# Designing a nanobody against 6-carboxy-5,6,7,8-tetrahydropterin synthase

The target, 6-carboxy-5,6,7,8-tetrahydropterin synthase from Bdellovibrio: MIITLKSPFSAAHFYAQPQWDEHKNRETFGRCYTQYGHGHNYMLEAGFHCQNDSWKQQQQHYQSVLNNLTAVLDHEHLNFVIPEFKTNIPTTENICLYFLEKLKSQVKSEEISYLRLYEMDNIWTEIRL

The starting nanobody (VHH): DVQLVESGGGLVQPGGSLRLSCAASGRTLSTYVMGWFRQAPGKEREFIGAIGWTGIIMYYALSEYGRFTISRDNSKNTLYLQMNSLRPEDTAVYYCAAGRGSLTSLRYLADYWGQGTLVTVSS

This is the structural model for those sequences.
């Protein structure tokens, strides 16, 4: 069966291509290009394959893993504090890929059904495995 | 060069479904992100969402709880938009787009655009 778990966090970011000048970045990203950044209340959602007879213990483990991952980013400015985002734009899909990489270091890929990252209730990225 | 051609538009009743296609020709777009936009009469163009070149990562900016699903088939060089539970507010010209970079970047900058296909949702 598949269980779905969620972990919220809040973070700030901005979008900039480092090889572009200010004019091109501002034309391309508009309000998302600001050196002070802006924030989102994100929701990380993950689906896990679980055994019917052990799903409660598996749920507690997976929830703890997700909460530990989101805690690293919570109340942080992603461009400044996460090494991967010093050179890679912290778009919603790139943040989701960051979480997938970290999740795979703690959970077997076969146990992961999908990962979603909501930047708003109706705006999200999704990776299906 | 690259041409993007949308198809599958038409008249549908509220609550119905449509599947739009976007065929690419002239160049393989297997290293491009692709996505869908729409423009209702008198409104600004809206970004619906995008899909990565492998087809396993998606970004949705205009989909209420999964009513719209984006997919692609690189063997056919074709992008799809599945629209379910259609409402009159979904009436618009739907455009396919392709670009380099991230899925979110397509929202702001596309290299190629289709000509559009009209979807009308009415009784």
């Amino acid at each position: 069966m598949i269980i779905t778990l969620k972990s919220p966090f809040s973070a700030a970011h901005f979008y900039a291509q480092p090889q572009w000048d200010e004019h091109k970045n501002r034309e391309t990203f508009g309000r998302c290009y600001t050196q002070y950044g802006h924030g989102h209340n994100y929701m990380l959602e993950a689906g896990f394959h679980c055994q019917n007879d052990s799903w409660k213990q598996q749920q507690q483990h997976y929830q703890s893993v997700l909460n530990n991952l989101t805690a690293v980013l919570d109340h942080e400015h992603l461009n400044f504090v996460i090494p991967e985002f010093k050179t890679n734009i912290p778009t919603t899909e790139n943040i989701c890929l960051y979480f997938l990489e970290k999740l795979k270091s703690q959970v077997k890929s076969e146990e992961i059904s999908y990962l979603r990252l909501y930047e708003m209730d109706n705006i999200w990225t999704e990776i299906r495995l | 060069d690259v041409q993007l051609v949308e198809s599958g538009g038409g008249l549908v009743q509220p609550g119905g479904s449509l599947r739009l296609s976007c065929a690419a020709s002239g160049r393989t777009l297997s290293t491009y992100v692709m996505g869908w936009f729409r423009q209702a009469p008198g409104k600004e163009r809206e970004f619906i969402g995008a899909i990565g070149w492998t087809g396993i990562i998606m970004y949705y900016a205009l989909s209420e709880y999964g009513r719209f699903t984006i997919s692609r088939d690189n063997s056919k060089n074709t992008l799809y938009l599945q629209m379910n539970s259609l409402r009159p507010e979904d009436t618009a010209v739907y455009y396919c787009a392709a670009g380099r970079g991230s899925l979110t970047s397509l929202r702001y900058l596309a290299d190629y655009w289709g000509q559009g296909t009209l979807v009308t949702v009415s009784s």

Numbering runs sequentially along each chain, not by an antibody scheme, and residues belong to the binder unless marked as the target's.

At the starting site, CDR2 and the adjoining Y60 lay along the target strand around W124 to R128, linked by backbone hydrogen bonds. CDR3 met target Y15, T91 and the helical target residues T28, F29 and E93.

Every structure and binding outcome here was predicted by computation, with no assay behind it. Each candidate was built on the baseline, the best design so far, and compared with it.

## 1. S105K+L109D

In CDR3, S105 grazed target F29, and L109 lightly touched target W20 and T28. The pair was predicted to weaken binding greatly, and the baseline stood. No reliable pose emerged. Charges may have been unwelcome beside these aromatic rings, although neither replacement was tested alone.

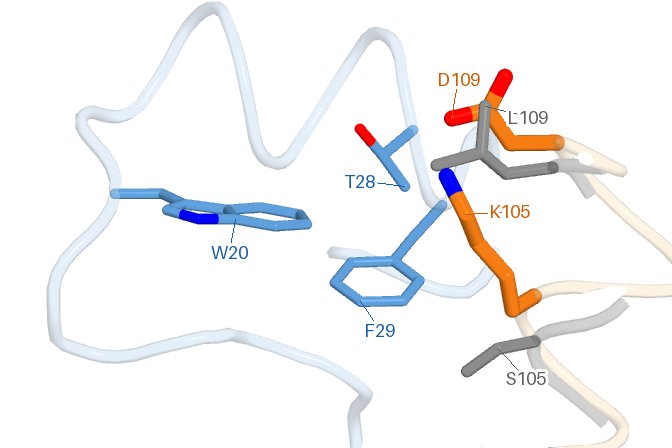
S105K+L109D near target W20, T28 and F29, with old side chains gray, new ones orange and target residues blue. The close-ups each come from a single predicted structure, whose polar contacts are dashed; the text counts only contacts that most of the models share.

## 2. M58R+Y59I

In CDR2, the M58 backbone hydrogen-bonded to target T125 and E126. Y59 hydrogen-bonded to target E119 and rested against target T92 and I123 to T125. For this binder, the pair severely hindered predicted binding and was dropped. The model could not place the candidate confidently. Isoleucine lacks tyrosine's ring and hydroxyl, a plausible cost, though arginine may have contributed.

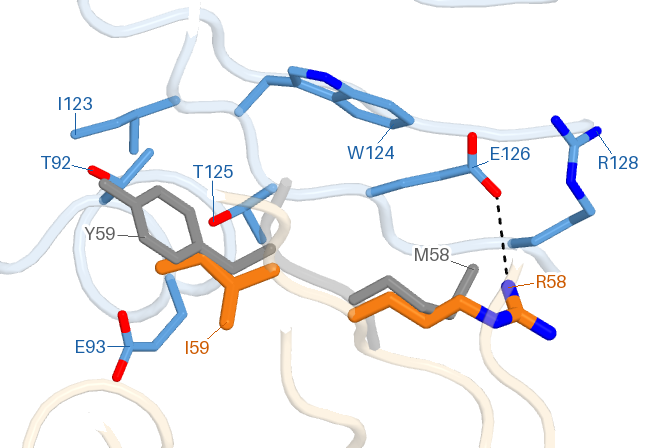
M58R+Y59I beside target T92 and I123 to E126.

## 3. I57V+Y108G

I57 in CDR2 sat against target L97 and I127, and Y108 in CDR3 against target T28 and F29. The prediction: a much worse binder, which was discarded. Its pose was uncertain, but both replacements removed nonpolar surface, so packing probably suffered at one or both patches.

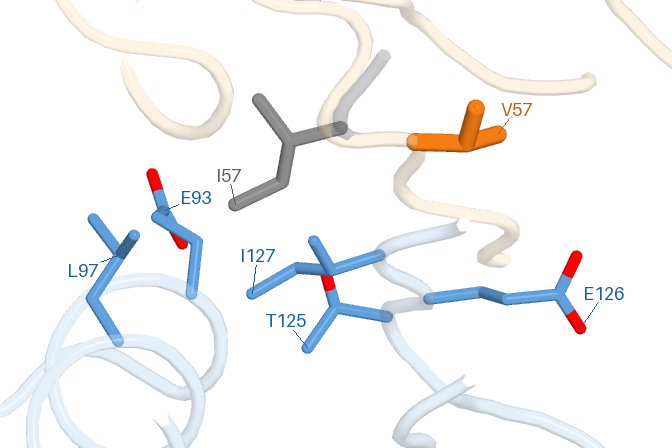
I57V near target L97 and I127.

## 4. I57W

Only I57, the partner of target L97 and I127, changed here. The takeaway was that predicted binding deteriorated, so isoleucine stayed. No dependable pose was obtained. Tryptophan is hydrophobic too, which suggests that size and shape mattered at this patch.

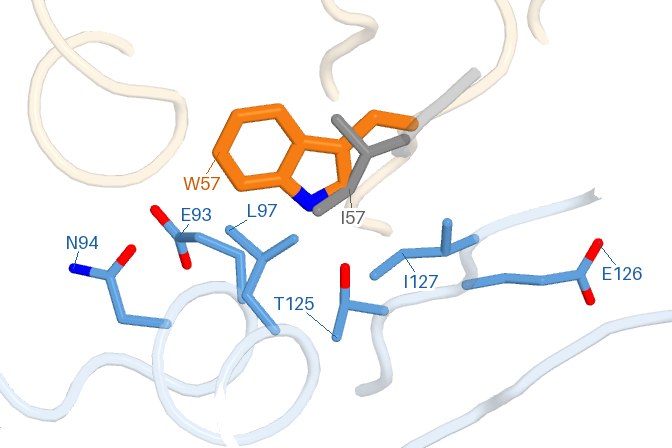
I57W among target E93, L97 and I127.

## 5. M58K+T104N

M58 held the target strand through its backbone. T104 in CDR3 touched target Y15 and T91 and hydrogen-bonded to target E93. The computed binding verdict was much worsened, and the baseline remained. With no trustworthy pose, the cause was unclear; asparagine may have fitted poorly where the compact, branched threonine had sat.

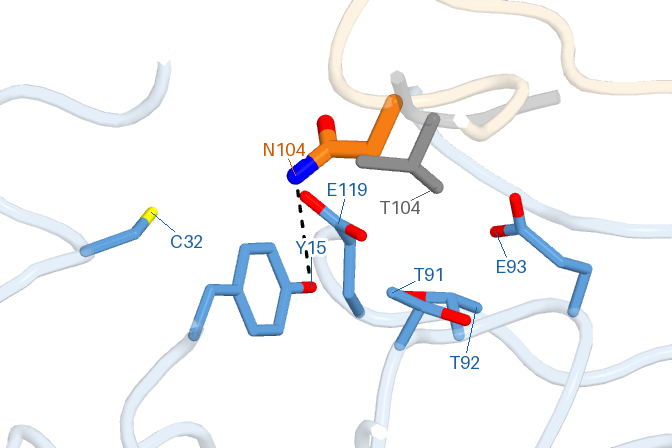
T104N near target Y15, T91 and E93.

## 6. S102R+Y108F

In CDR3, S102 hydrogen-bonded to target E93, while Y108 lay on target T28 and F29. The pair sharply weakened modelled binding and was rejected. The complex could not be confidently modelled. Arginine might have been too long for serine's place despite the nearby acid, or the tyrosine hydroxyl might have mattered.

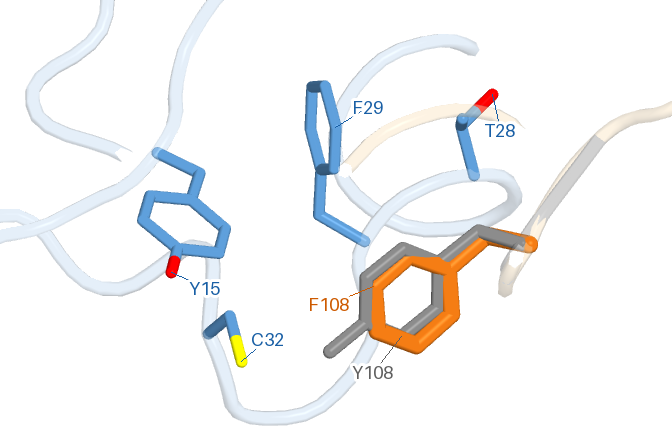
Y108F laid onto the earlier design's pose, near target Y15, T28, F29 and C32.

## 7. S105V

S105 made only glancing contact with target F29. For this binder, valine helped predicted binding, and the candidate became the baseline. V105 now packed against target F29. A small hydrophobic side chain probably suited the phenyl ring better than a hydroxyl did, and this single replacement could take the credit.

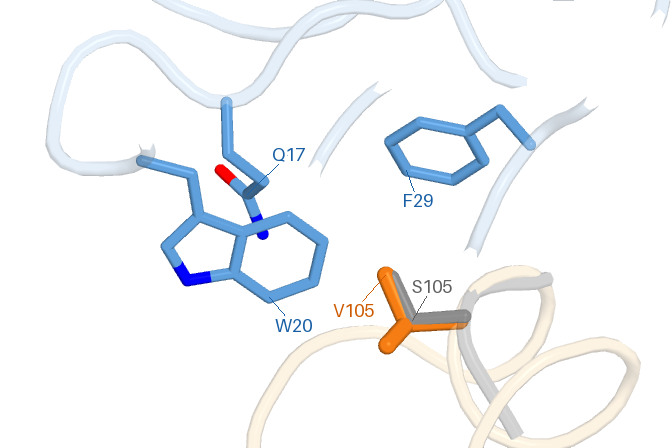
S105V beside target Q17, W20 and F29.

## 8. M58W+L103K

M58 paired with the target strand, while L103 in CDR3 leaned on target E93 and hydrogen-bonded to it through the backbone. The prediction: a far worse binder, not carried forward. No pose was convincing. Lysine near glutamate looks attractive, but losing leucine's packing or adding tryptophan's bulk may have outweighed any attraction.

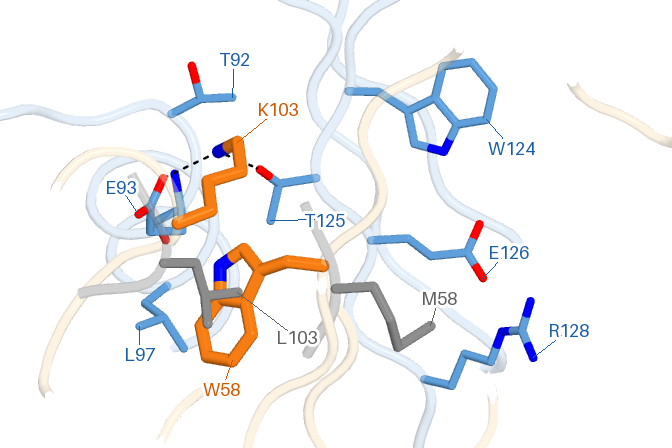
M58W+L103K near target E93, W124 and E126.

## 9. I56Q+M58V

Both CDR2 residues made backbone hydrogen bonds, I56 to target R128 and M58 to target T125 and E126. The takeaway was that predicted binding improved, and both replacements entered the baseline.

The backbone bonds survived. Q56 added a hydrogen bond to the backbone of target R128, and V58 packed against target E126. Elsewhere, Y59 gained contact with target T92, and Y65 with target N122. Glutamine's amide and valine's preference for strands could each have reinforced the pairing.

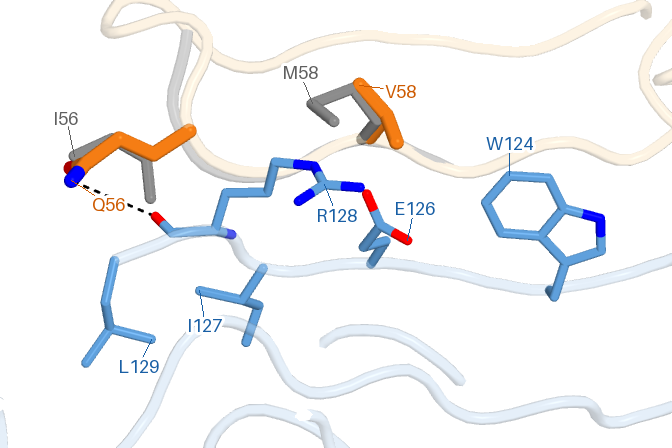
I56Q+M58V along target E126, I127 and R128.

## 10. G52N+L109R

G52 in CDR2 had no persistent target contact, and L109 rested on target W20. The computed binding verdict was improved, making this the new baseline.

N52 still made no lasting contact. R109 kept target W20, reached target K24 and T28, and hydrogen-bonded to the latter. R107 gained a salt bridge to target E119, while I57 lost contact with target E93, and Y65 with target N122. Arginine's long stem and polar tip may have outweighed repulsion from target K24, though an indirect effect of N52 remained possible.

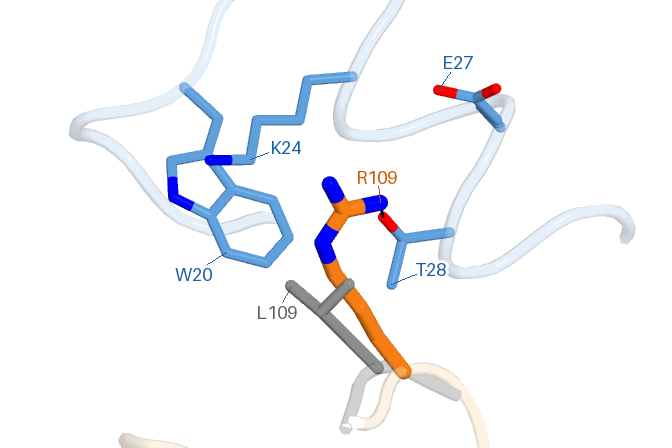
L109R beside target W20, K24, E27 and T28.

## 11. I57R+Y59F

I57 touched target L97 and I127; Y59 lay along target I123 to T125 and hydrogen-bonded to target E119. The pair greatly weakened predicted binding and was set aside.

R57 kept its packing and formed a salt bridge with target E93. F59 stayed on the strand and touched target T92, but lost the hydrogen bond. T104, V105 and R107 also lost interactions with target E93, F29 and E119, respectively. The new salt bridge apparently could not repay the missing hydroxyl and the disturbed CDR3.

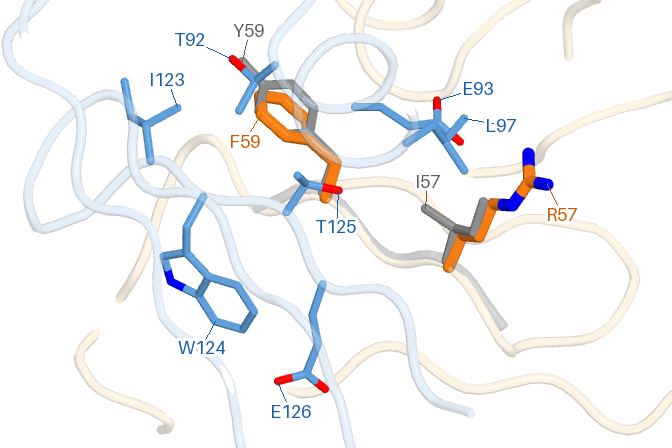
I57R+Y59F near target E93, L97 and I123 to T125.

## 12. I57S+R109E

I57 covered target L97 and I127, and R109 spanned target W20, K24 and T28. For this binder, the pair hindered modelled binding, so the baseline held. S57 only brushed target E126 and I127, and E109 retained just target W20. The V105 packing and R107 salt bridge also disappeared. Lost contact probably cost more than relieving the repulsion from target K24 gained.

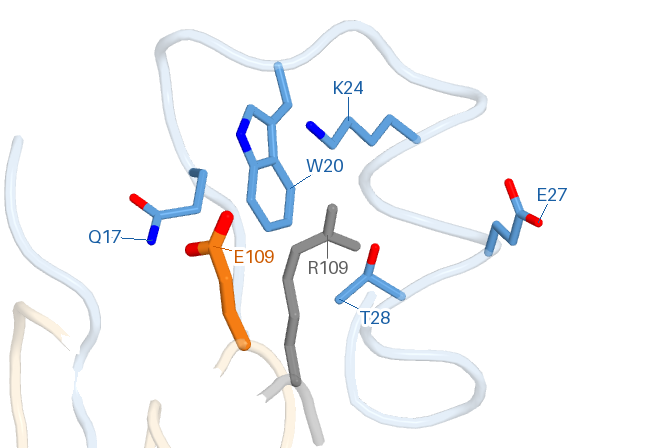
R109E near target W20, K24 and T28.

## 13. Y59P

Y59 hydrogen-bonded to target E119 and packed along target I123 to T125. The prediction: a much worse binder, and tyrosine was retained. No credible pose was found. Proline removes the aromatic ring, the hydroxyl and the backbone NH, and probably distorted the segment that paired with the target strand.

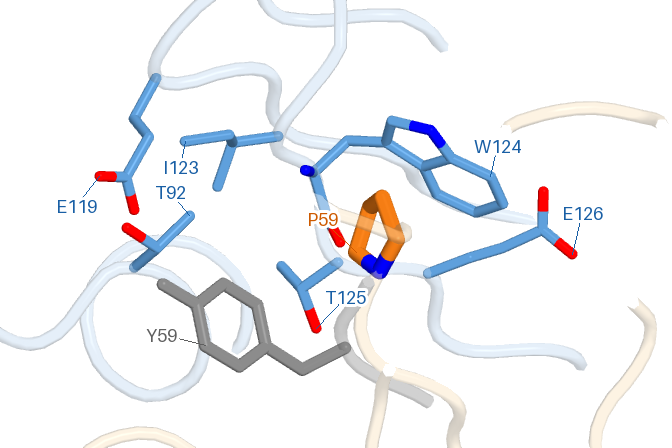
Y59P laid onto the earlier design's pose, near target E119 and I123 to T125.

## 14. T104I+R107N

T104 touched target Y15 and T91 and made a backbone hydrogen bond to target E93; R107 formed the salt bridge with target E119. The takeaway was that predicted binding deteriorated, and neither replacement was kept. I104 retained only target T91 and N107 had no stable partner, although Y65 gained target N122. Either lost polar interaction could have explained the decline.

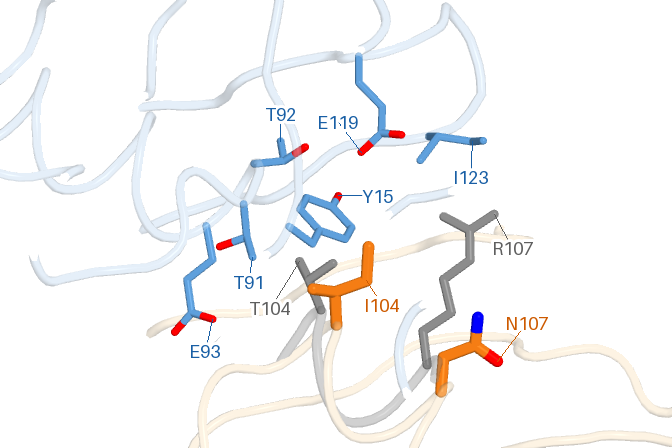
T104I+R107N near target Y15, T91, E93 and E119.

## 15. T104Y

T104, in contact with target Y15, T91 and E93, was now replaced alone. The computed binding verdict was worsened, leaving the baseline in place.

Y104 hydrogen-bonded to target Q17 and packed against target F29, I89 and T91, but lost the backbone bond to target E93. S63 and Y65 gained contacts, while V105, R107 and Y108 lost theirs with target F29, E119 and Y15, respectively. The large ring seemingly won its contacts at its CDR3 neighbors' expense.

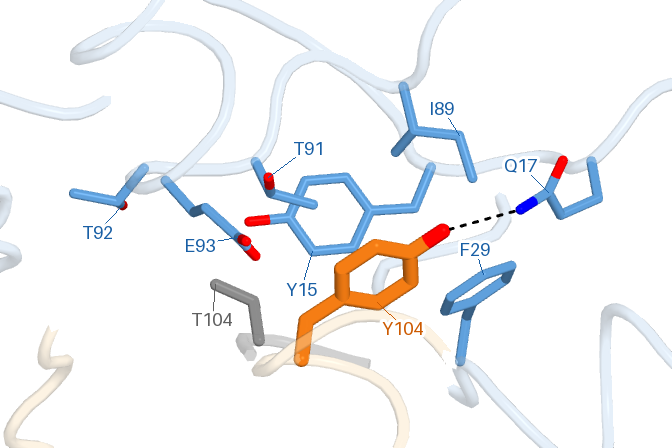
T104Y among target Q17, F29, I89 and T91.

## 16. Q56I+V105S

Q56 packed against target I127 and R128 and hydrogen-bonded to the latter, while V105 lay on target F29. Restoring both starting residues weakened predicted binding greatly, and the baseline stood.

I56 kept its backbone bond and packing with target R128 but lacked the side-chain bond, and S105 had no steady contact. R107 lost its salt bridge and R109 its packing on target T28, though Y65 gained target N122. The losses suggest that Q56, V105 or both also supported other contacts.

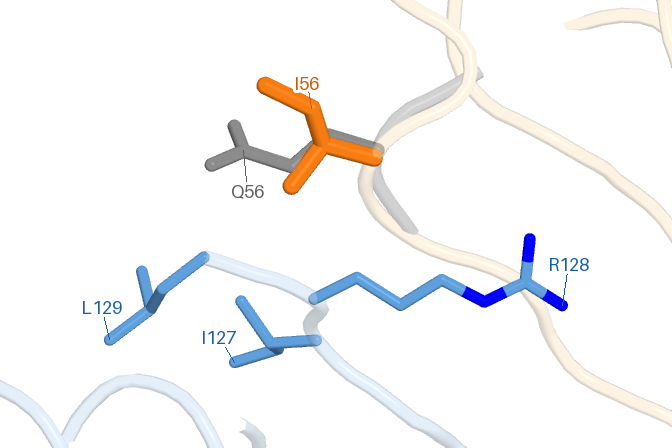
Q56I beside target I127, R128 and L129.

## 17. L103K+Y108D

L103 engaged target E93, and Y108 nestled among target Y15, T28, F29 and C32. For this binder, the pair strongly hindered predicted binding and was discarded. Its placement was unresolved. Aspartate probably suited that largely nonpolar patch poorly, but L103K had also appeared in candidate 8 and may have shared the blame.

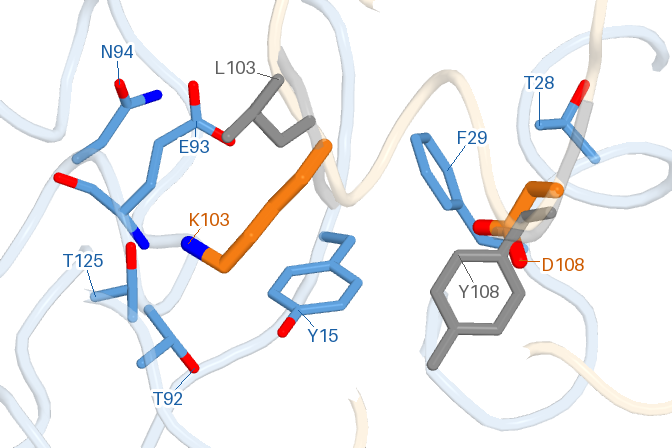
L103K+Y108D laid onto the earlier design's pose, near target Y15, T28, F29 and E93.

## 18. Q56Y

Q56 touched target I127 and R128, bonding to the latter through both backbone and side chain. The prediction: essentially no change in binding, so glutamine stayed. Y56 kept only the backbone bond, while A61 gained contact with target I123. Either that contact compensated, or glutamine's extra interactions contributed little.

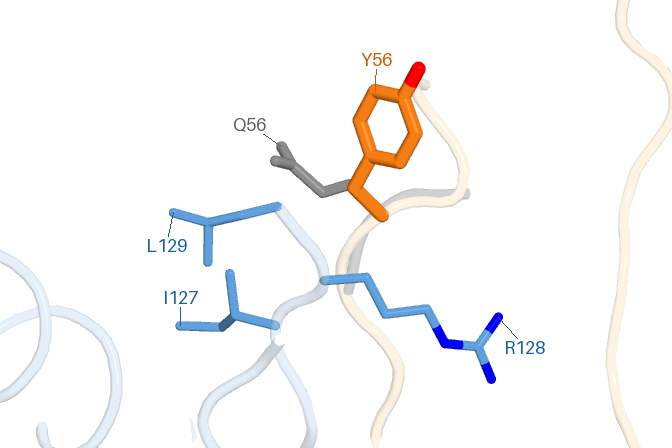
Q56Y beside target I127, R128 and L129.

## The final design and what the target wants

The best design was candidate 10: DVQLVESGGGLVQPGGSLRLSCAASGRTLSTYVMGWFRQAPGKEREFIGAINWTGQIVYYALSEYGRFTISRDNSKNTLYLQMNSLRPEDTAVYYCAAGRGSLTVLRYRADYWGQGTLVTVSS

It carried G52N+I56Q+M58V+S105V+L109R, had a confidently modelled interface, and was predicted to bind far better than the start.

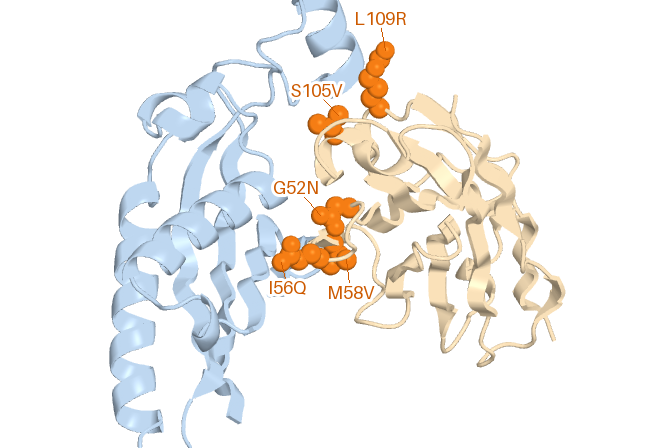
The whole final complex, with the target pale blue, the binder pale orange and side chains that differ from the start as orange spheres.

Around CDR2, the predictions favored backbone pairing of positions 56, 58 and 60 with target R128, E126 and W124. Position 56 accepted glutamine or tyrosine, and valine suited 58, though it was never tested alone. Isoleucine was preferred at 57, against target L97 and I127, and tyrosine at 59, with its ring on the strand and its hydroxyl at target E119.

In CDR3, they favored leucine at 103 and compact threonine at 104, both with backbones bonded to target E93, and a small hydrophobic residue at 105 and tyrosine at 108, both against target F29. Arginines at 107 and 109 reached target E119 and the target W20, K24 and T28 patch, respectively.

The predictions argued against proline at 59 and bulky rings at 57 or 104. Less directly, since these came in pairs, they disfavored shrinking 57 or 108, placing acids at 109, and introducing positive charges near target E93 at the expense of existing contacts.